# A minibinder against 3-dehydroquinate dehydratase

The target was 3-dehydroquinate dehydratase from Buchnera aphidicola subsp. Acyrthosiphon pisum.

Target sequence: MKNNINILLINGPNLNLLGTRETEIYGDITLPDLLKNLEKRAKKLNMSLKHIQSNAEHVLIDKIHSSRKNINYIIINPAAFTHTSIAIRDALIAVEIPFIEIHISNIYSREDFRSHSWLSDISQGVICGLGLDGYHWALETISNRLIHLK

Starting binder: DSSFPYFILFDDPRVKKIVIALKKDEDGKNYLVNIFELDGKEYVIILNEDGEIVYTDADNADIDESSIRIKRLD

Structure prediction before any mutation:
Amino acid sequence: MKNNINILLINGPNLNLLGTRETEIYGDITLPDLLKNLEKRAKKLNMSLKHIQSNAEHVLIDKIHSSRKNINYIIINPAAFTHTSIAIRDALIAVEIPFIEIHISNIYSREDFRSHSWLSDISQGVICGLGLDGYHWALETISNRLIHLK
Amino acid sequence: DSSFPYFILFDDPRVKKIVIALKKDEDGKNYLVNIFELDGKEYVIILNEDGEIVYTDADNADIDESSIRIKRLD
């Protein structure tokens, strides 16, 4: 019997406003619409996508902890928590689930990105500046890595 | 908005951490900068909007060229 591959997508603060503000930068696709598209892509890749968005740090930490038994890979857009949350960093270390960090905007155009992400050094990858396509490419990357593992 | 039609998939399981960023040149053209780690060393591949490699130092990497696949989204 094959086990399902379960992906958890985590979106940090203010990403619930996606598609309703700053549409010149982030587009007009809402978070619910994005999630529907990502669920469809994950299904085509034989993966199940679970997701959470919260502005509350502890909600995200508790979700990471509860993922220990049933989540194979995490995609995280930490938003502002990128620069502030040692607690999310420690939660990801503790559960030992591999993850890809994503950002909609291009944070690498600024010199301080590398010194201000609490997650990037422990991640399996960082994708930034590709808008919403970054979420899709994170799924494709995870699928490809899992195919090429034993 | 920031869209790029190509992406790199790494088939080799020895490829570890990847960093991918969209960059613009002085003329406003987009490039995809891909940094990947293999055997503790970092390598760079930069793509233009046609999916062509415009810079790389990965020629010196101990990796099969066919395992580095440039793909379009959809």

All structures and binding outcomes here were computed predictions, and none was measured.

## The binder's first strand and the loop after it

D11E was predicted to make the binder less potent than the starting design, the first incumbent. Binder Asp11, in a loop, had hydrogen-bonded to target Asn144 and rested against target His148. Glutamate kept only the histidine contact, suggesting that its extra methylene carried the carboxylate out of hydrogen-bonding position.

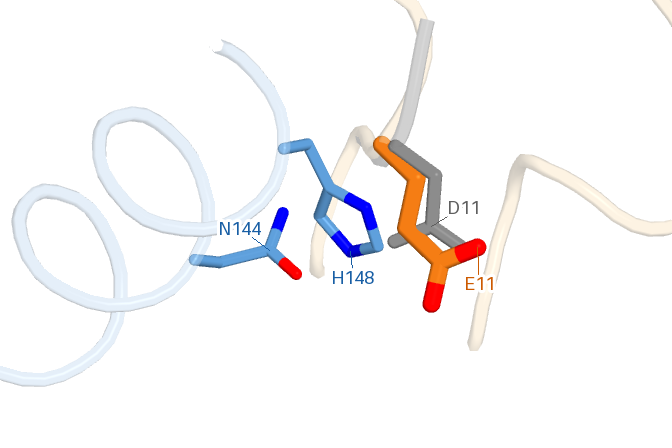
D11E beside target Asn144 and His148, with the old side chain gray, the new one orange and target residues blue. Only one of the repeated predictions is pictured each time, with dashes for its possible hydrogen bonds; the description keeps to bonds found in a majority of the models.

With P13D in the same loop, the binder was expected to underperform the incumbent. Binder Pro13 had only grazed target His148 and Leu149, and aspartate found no lasting partner. Binder Phe7 and Leu9 both lost some packing, so proline's rigidity may have helped position the neighboring strand.

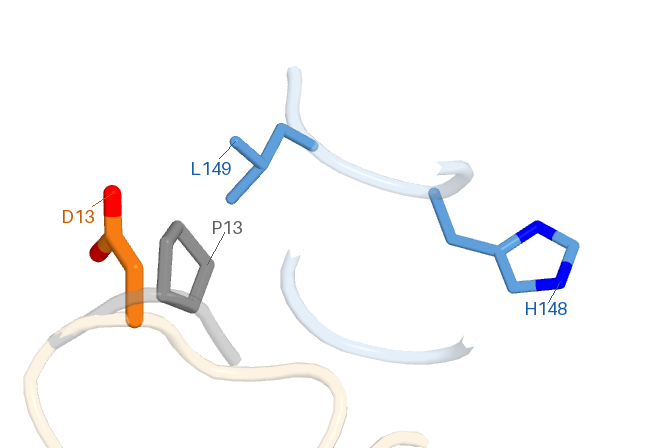
P13D with target His148 and Leu149.

The variant carrying L9N and D74Q was modelled as far looser than the incumbent. Binder Leu9, on the first strand, had packed against Glu140 and Asn144 in a target helix, while the binder's terminal Asp74 merely brushed target Arg41. Losing leucine's hydrophobic surface was a plausible cause, but the variant could not be placed reliably and neither edit was tested alone.

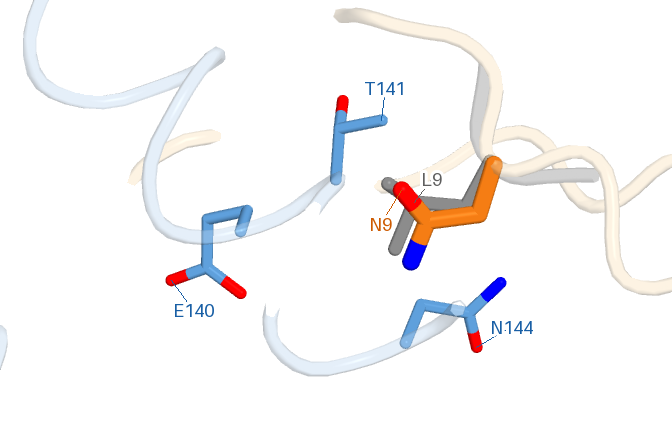
L9N with target Glu140, Thr141 and Asn144.

Predicted affinity fell after L9S and V19F. Binder Ser9 traded leucine's packing for a hydrogen bond to target Asn144. On the second strand, binder Phe19 kept valine's contact with target Val126 and also reached Tyr108, Phe113 and Cys128. That wider footprint may have failed to repay the lost leucine, or the ring may itself have been too bulky.

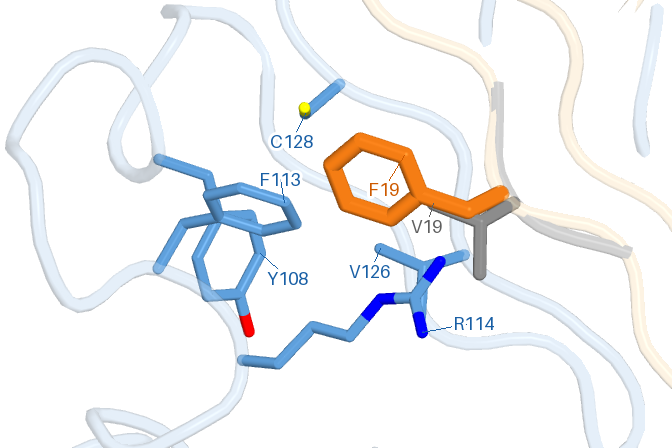
V19F with target Tyr108, Phe113, Arg114, Val126 and Cys128.

## The chain ends and the first strand

Adding L73V was expected to weaken binding. Near the binder's C-terminus, Leu73 had lain against target Arg41, Asp133, His136 and Trp137. The shorter, beta-branched valine perhaps could not span this patch, although the new pose was too uncertain to tell.

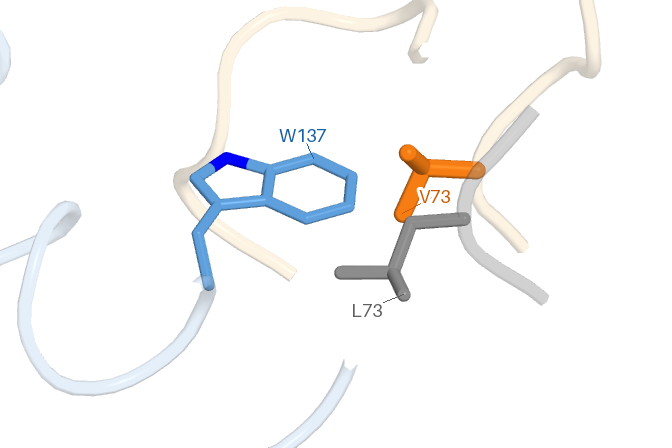
L73V near target Trp137, with the old binder laid onto the new pose.

L9Y with D11H rendered the binder far less potent in the prediction. Two rings replaced the binder's leucine and aspartate, both of which had engaged target Asn144. Crowding against the target helix was possible, but no dependable pose emerged to show it.

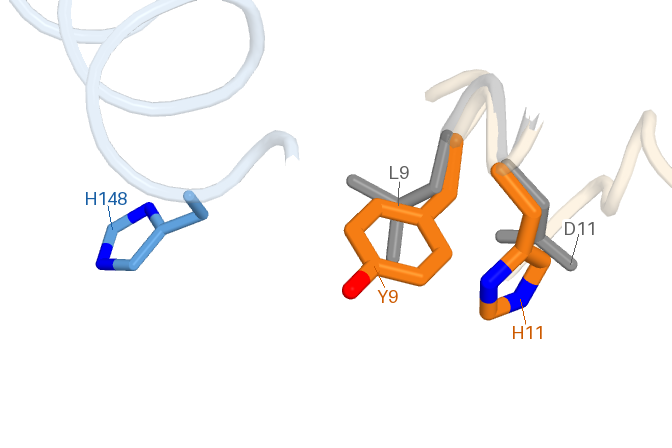
L9Y and D11H near target His148, with the old binder laid onto the new pose.

With D1Y, the binder was expected to track the incumbent closely. Binder Asp1 had no stable partner, whereas tyrosine reached target Gly27. Gains elsewhere, including a salt bridge from binder Glu42 to target Arg114, may have been offset by lost packing at binder Phe7 and Leu9.

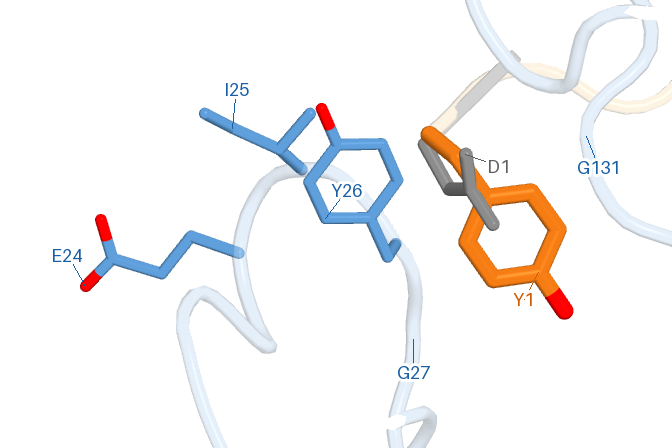
D1Y with target Glu24, Ile25, Tyr26 and Gly27.

The D1L and V19M variant was computed to be on par with the incumbent. Binder Leu1 formed a backbone hydrogen bond with target Glu24 and leaned on Tyr26 and Gly27 beside it. Binder Met19 retained target Val126 and added Tyr108. The contacts did not explain why these additions brought no benefit.

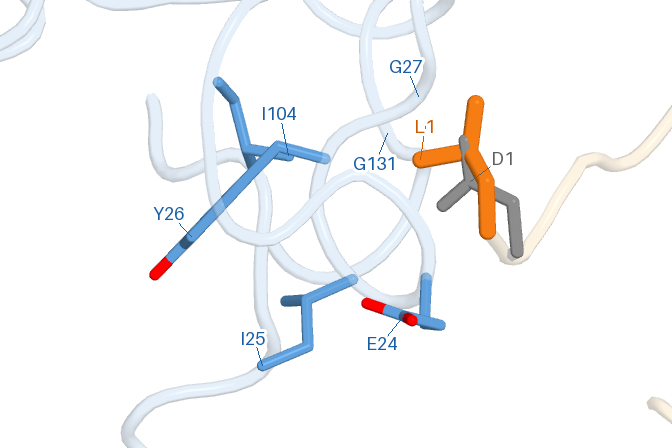
D1L with target Glu24, Ile25, Tyr26 and Gly27.

Modelled affinity dropped after S2I and F7L. Binder position 2 only skimmed the target either way. On the first strand, binder Phe7 had covered the target's hydrophobic Ile127, Leu130 and Trp137, whereas leucine met Trp137 and Glu140. The binder also shifted and lost its Lys16 backbone bond to target Arg145, so the cost may have come from the wider rearrangement.

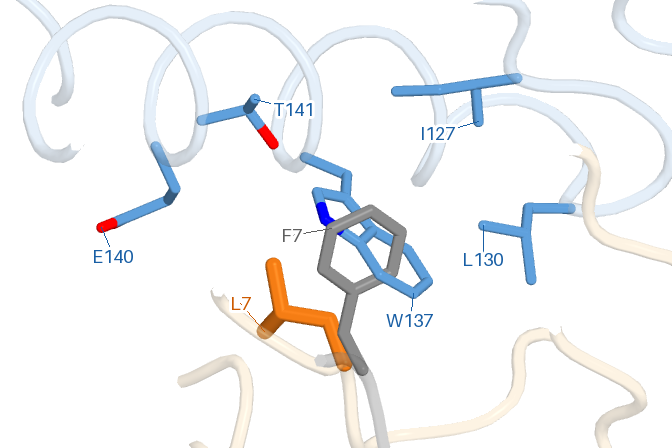
F7L with target Ile127, Leu130, Trp137 and Glu140.

Adding F7M and L73V together made little difference to predicted binding. Binder Met7 moved to target Trp137 and Glu140, and binder Val73 kept only the tryptophan. Since L73V alone had been unfavorable, methionine apparently compensated, perhaps through its flexibility. The starting design remained the incumbent.

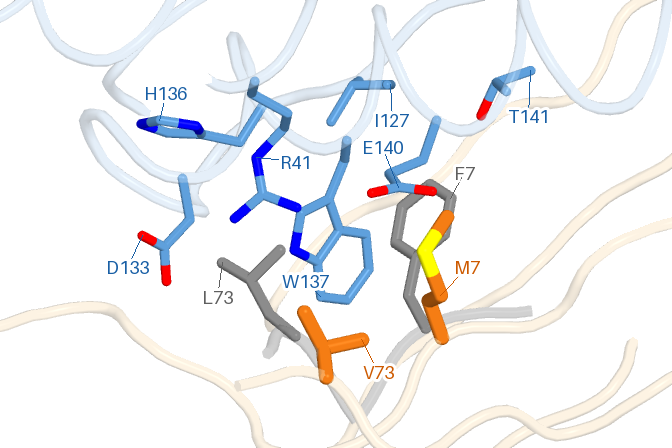
F7M and L73V with target Arg41, Ile127, Asp133, His136, Trp137 and Glu140.

## The second strand and its neighbors

D11L with K17N was predicted to leave the binder about equally potent. Binder Leu11 replaced a hydrogen bond to target Asn144 with packing. Binder Lys17 had bonded to the backbone of target Ser120; in a shifted pose, asparagine instead paired its backbone with target Gln124 and Val126 and bonded to Arg145. The exchanges seemed to cancel, and neither edit was kept.

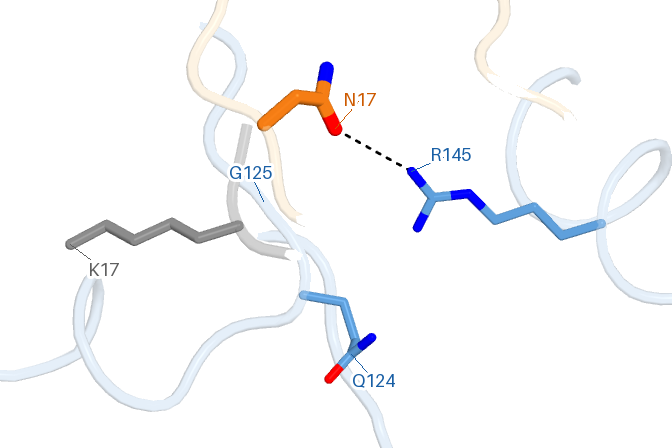
K17N near target Gln124, Gly125 and Arg145, with the old binder laid onto the new pose.

With F7G and I20V, the binder was expected to outbind the incumbent, and both edits were carried forward. Binder Gly7 gave up nearly all the ring's packing. Binder Val20, like isoleucine, paired its backbone with target Val126 and Cys128 and rested on Ile127. The contacts offered no clear explanation, though less bulk may have let the paired strands settle more comfortably.

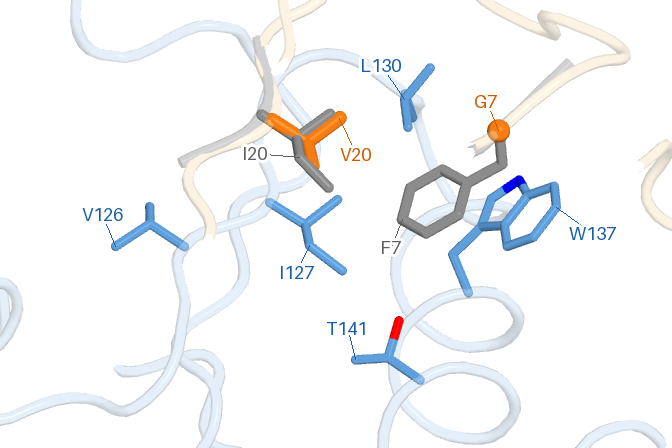
I20V and F7G with target Val126, Ile127, Leu130, Trp137 and Thr141.

The I18V and V20I variant was modelled as looser than this new incumbent. Shortening binder Ile18 removed its packing on target Arg145 and its backbone bond with target Gln124, while restoring binder Ile20 left that position's contacts unchanged. This pointed toward position 18 without isolating it.

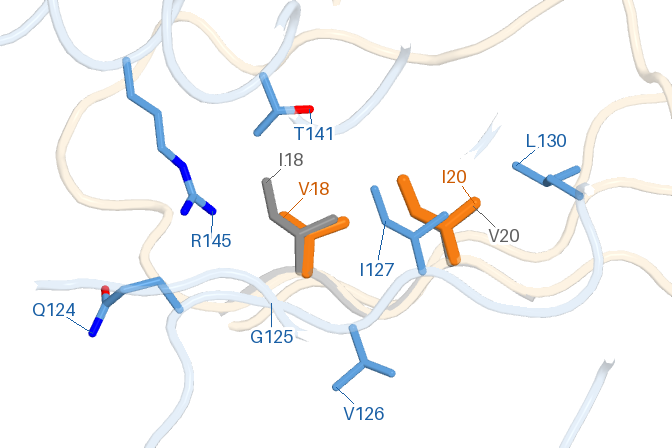
V20I and I18V with target Gln124, Val126, Ile127 and Arg145.

Predicted affinity fell sharply after K17T and D74E. Binder Glu74 gained a backbone bond to target Arg41, but the pose moved. Binder Thr17 lost lysine's bond to target Ser120 and paired with target Val126, while binder Ile18 lost its pairing with target Gln124 and Val126. The strand appeared to have slipped out of register, a likely source of the damage.

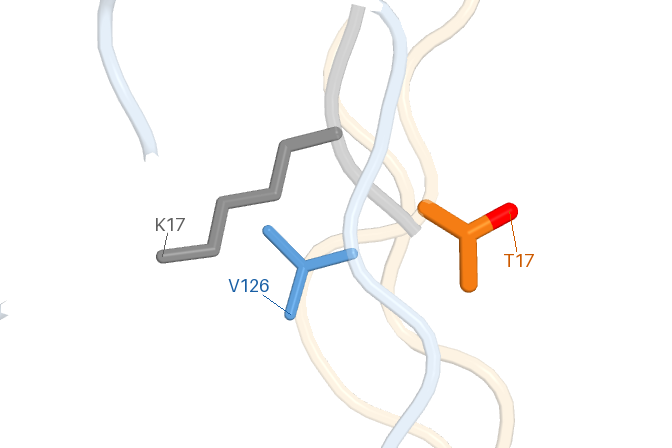
K17T near target Val126, with the old binder laid onto the new pose.

Adding A21I was expected to tighten binding, and this variant became the incumbent. Binder Ala21 had made glancing contact with target Cys128, and isoleucine brushed both Cys128 and Asn106. So small a change hardly explained the gain, but beta-branched residues favor extended backbones, and isoleucine may have steadied the strand.

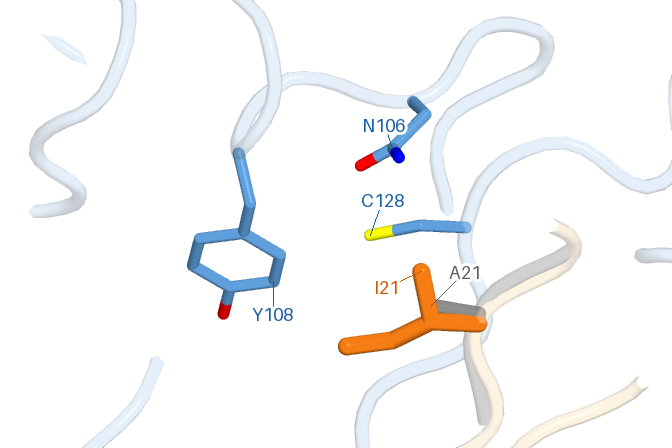
A21I with target Asn106, Tyr108 and Cys128.

V20M with Y55Q was predicted to render the binder slightly more potent, and both edits were kept. Binder Met20 preserved the backbone pairing and reached past target Ile127 to Leu130 and Trp137, the patch once covered by binder Phe7. Binder position 55, on the fifth strand, had no lasting target contact before or after. Methionine was therefore the likelier contributor, although it was not tested alone.

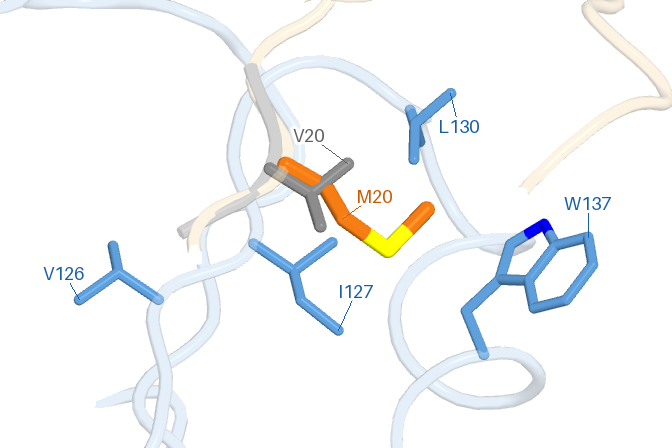
V20M with target Val126, Ile127, Leu130 and Trp137.

With I21V and L22Q, the binder was expected to fall slightly short of the incumbent. Binder Val21 packed against target Cys128, as isoleucine by then did. Binder Gln22 kept leucine's backbone pairing with target Cys128 and its contact with Leu130, but lost target Gly129 and the bond to Asn106. A polar amide probably suited this nonpolar stretch of loop less well, and the variant was set aside.

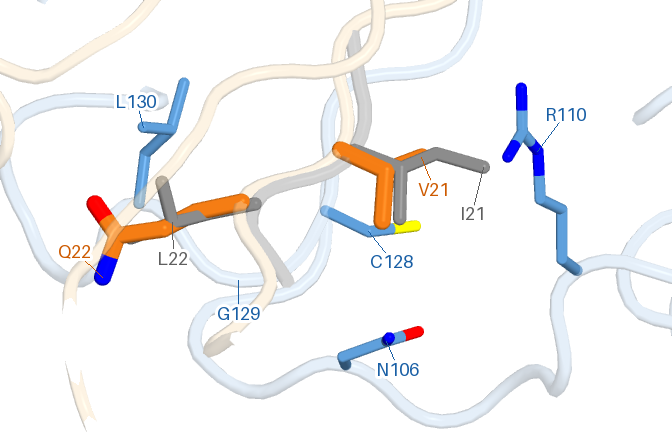
L22Q and I21V with target Asn106, Arg110, Cys128, Gly129 and Leu130.

## The whole interface

The best design overall carried F7G, I20M, A21I and Y55Q relative to the start, and was predicted to bind far better than it.

Final binder: DSSFPYGILFDDPRVKKIVMILKKDEDGKNYLVNIFELDGKEYVIILNEDGEIVQTDADNADIDESSIRIKRLD

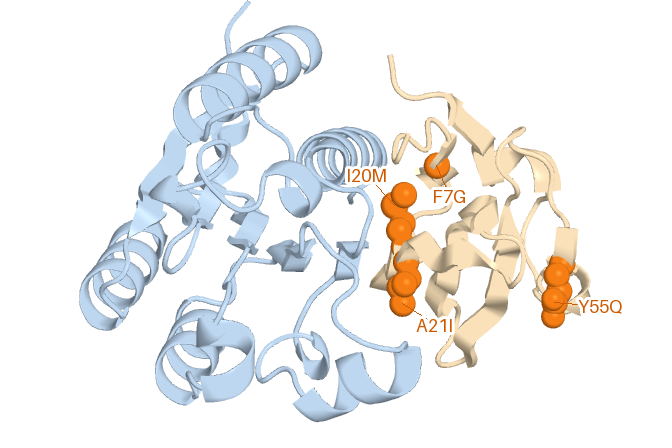
The final complex, with the target pale blue, the binder pale orange and side chains that differ from the start as orange spheres.

The predictions favored a binder that laid its second strand along the target's, with the backbones of binder Ile18, Met20 and Leu22 pairing with target Gln124, Val126 and Cys128. Hydrophobic side chains suited this binder strand: isoleucine at 18 and 21, leucine at 22, and methionine at 20 covering target Ile127, Leu130 and Trp137, with glycine nearby at 7. Of the retained edits, only A21I earned its place alone.

Along the target helix, the models favored aliphatic packing from binder Leu9 and Leu73 and a short hydrogen-bonding aspartate at binder position 11, facing target Asn144 and His148. Salt bridges completed the final model, joining binder Glu42, Lys71 and Asp74 to target Arg114, Glu140 and Arg41, respectively.

The predictions argued against lengthening binder Asp11 to glutamate, replacing Pro13 with aspartate, or shortening Leu73 on its own. Paired edits also cautioned against polar or aromatic residues at binder position 9 and against disturbing the backbone pairing of binder Ile18. Extra contacts from larger residues at binder positions 1 and 19 brought no predicted advantage.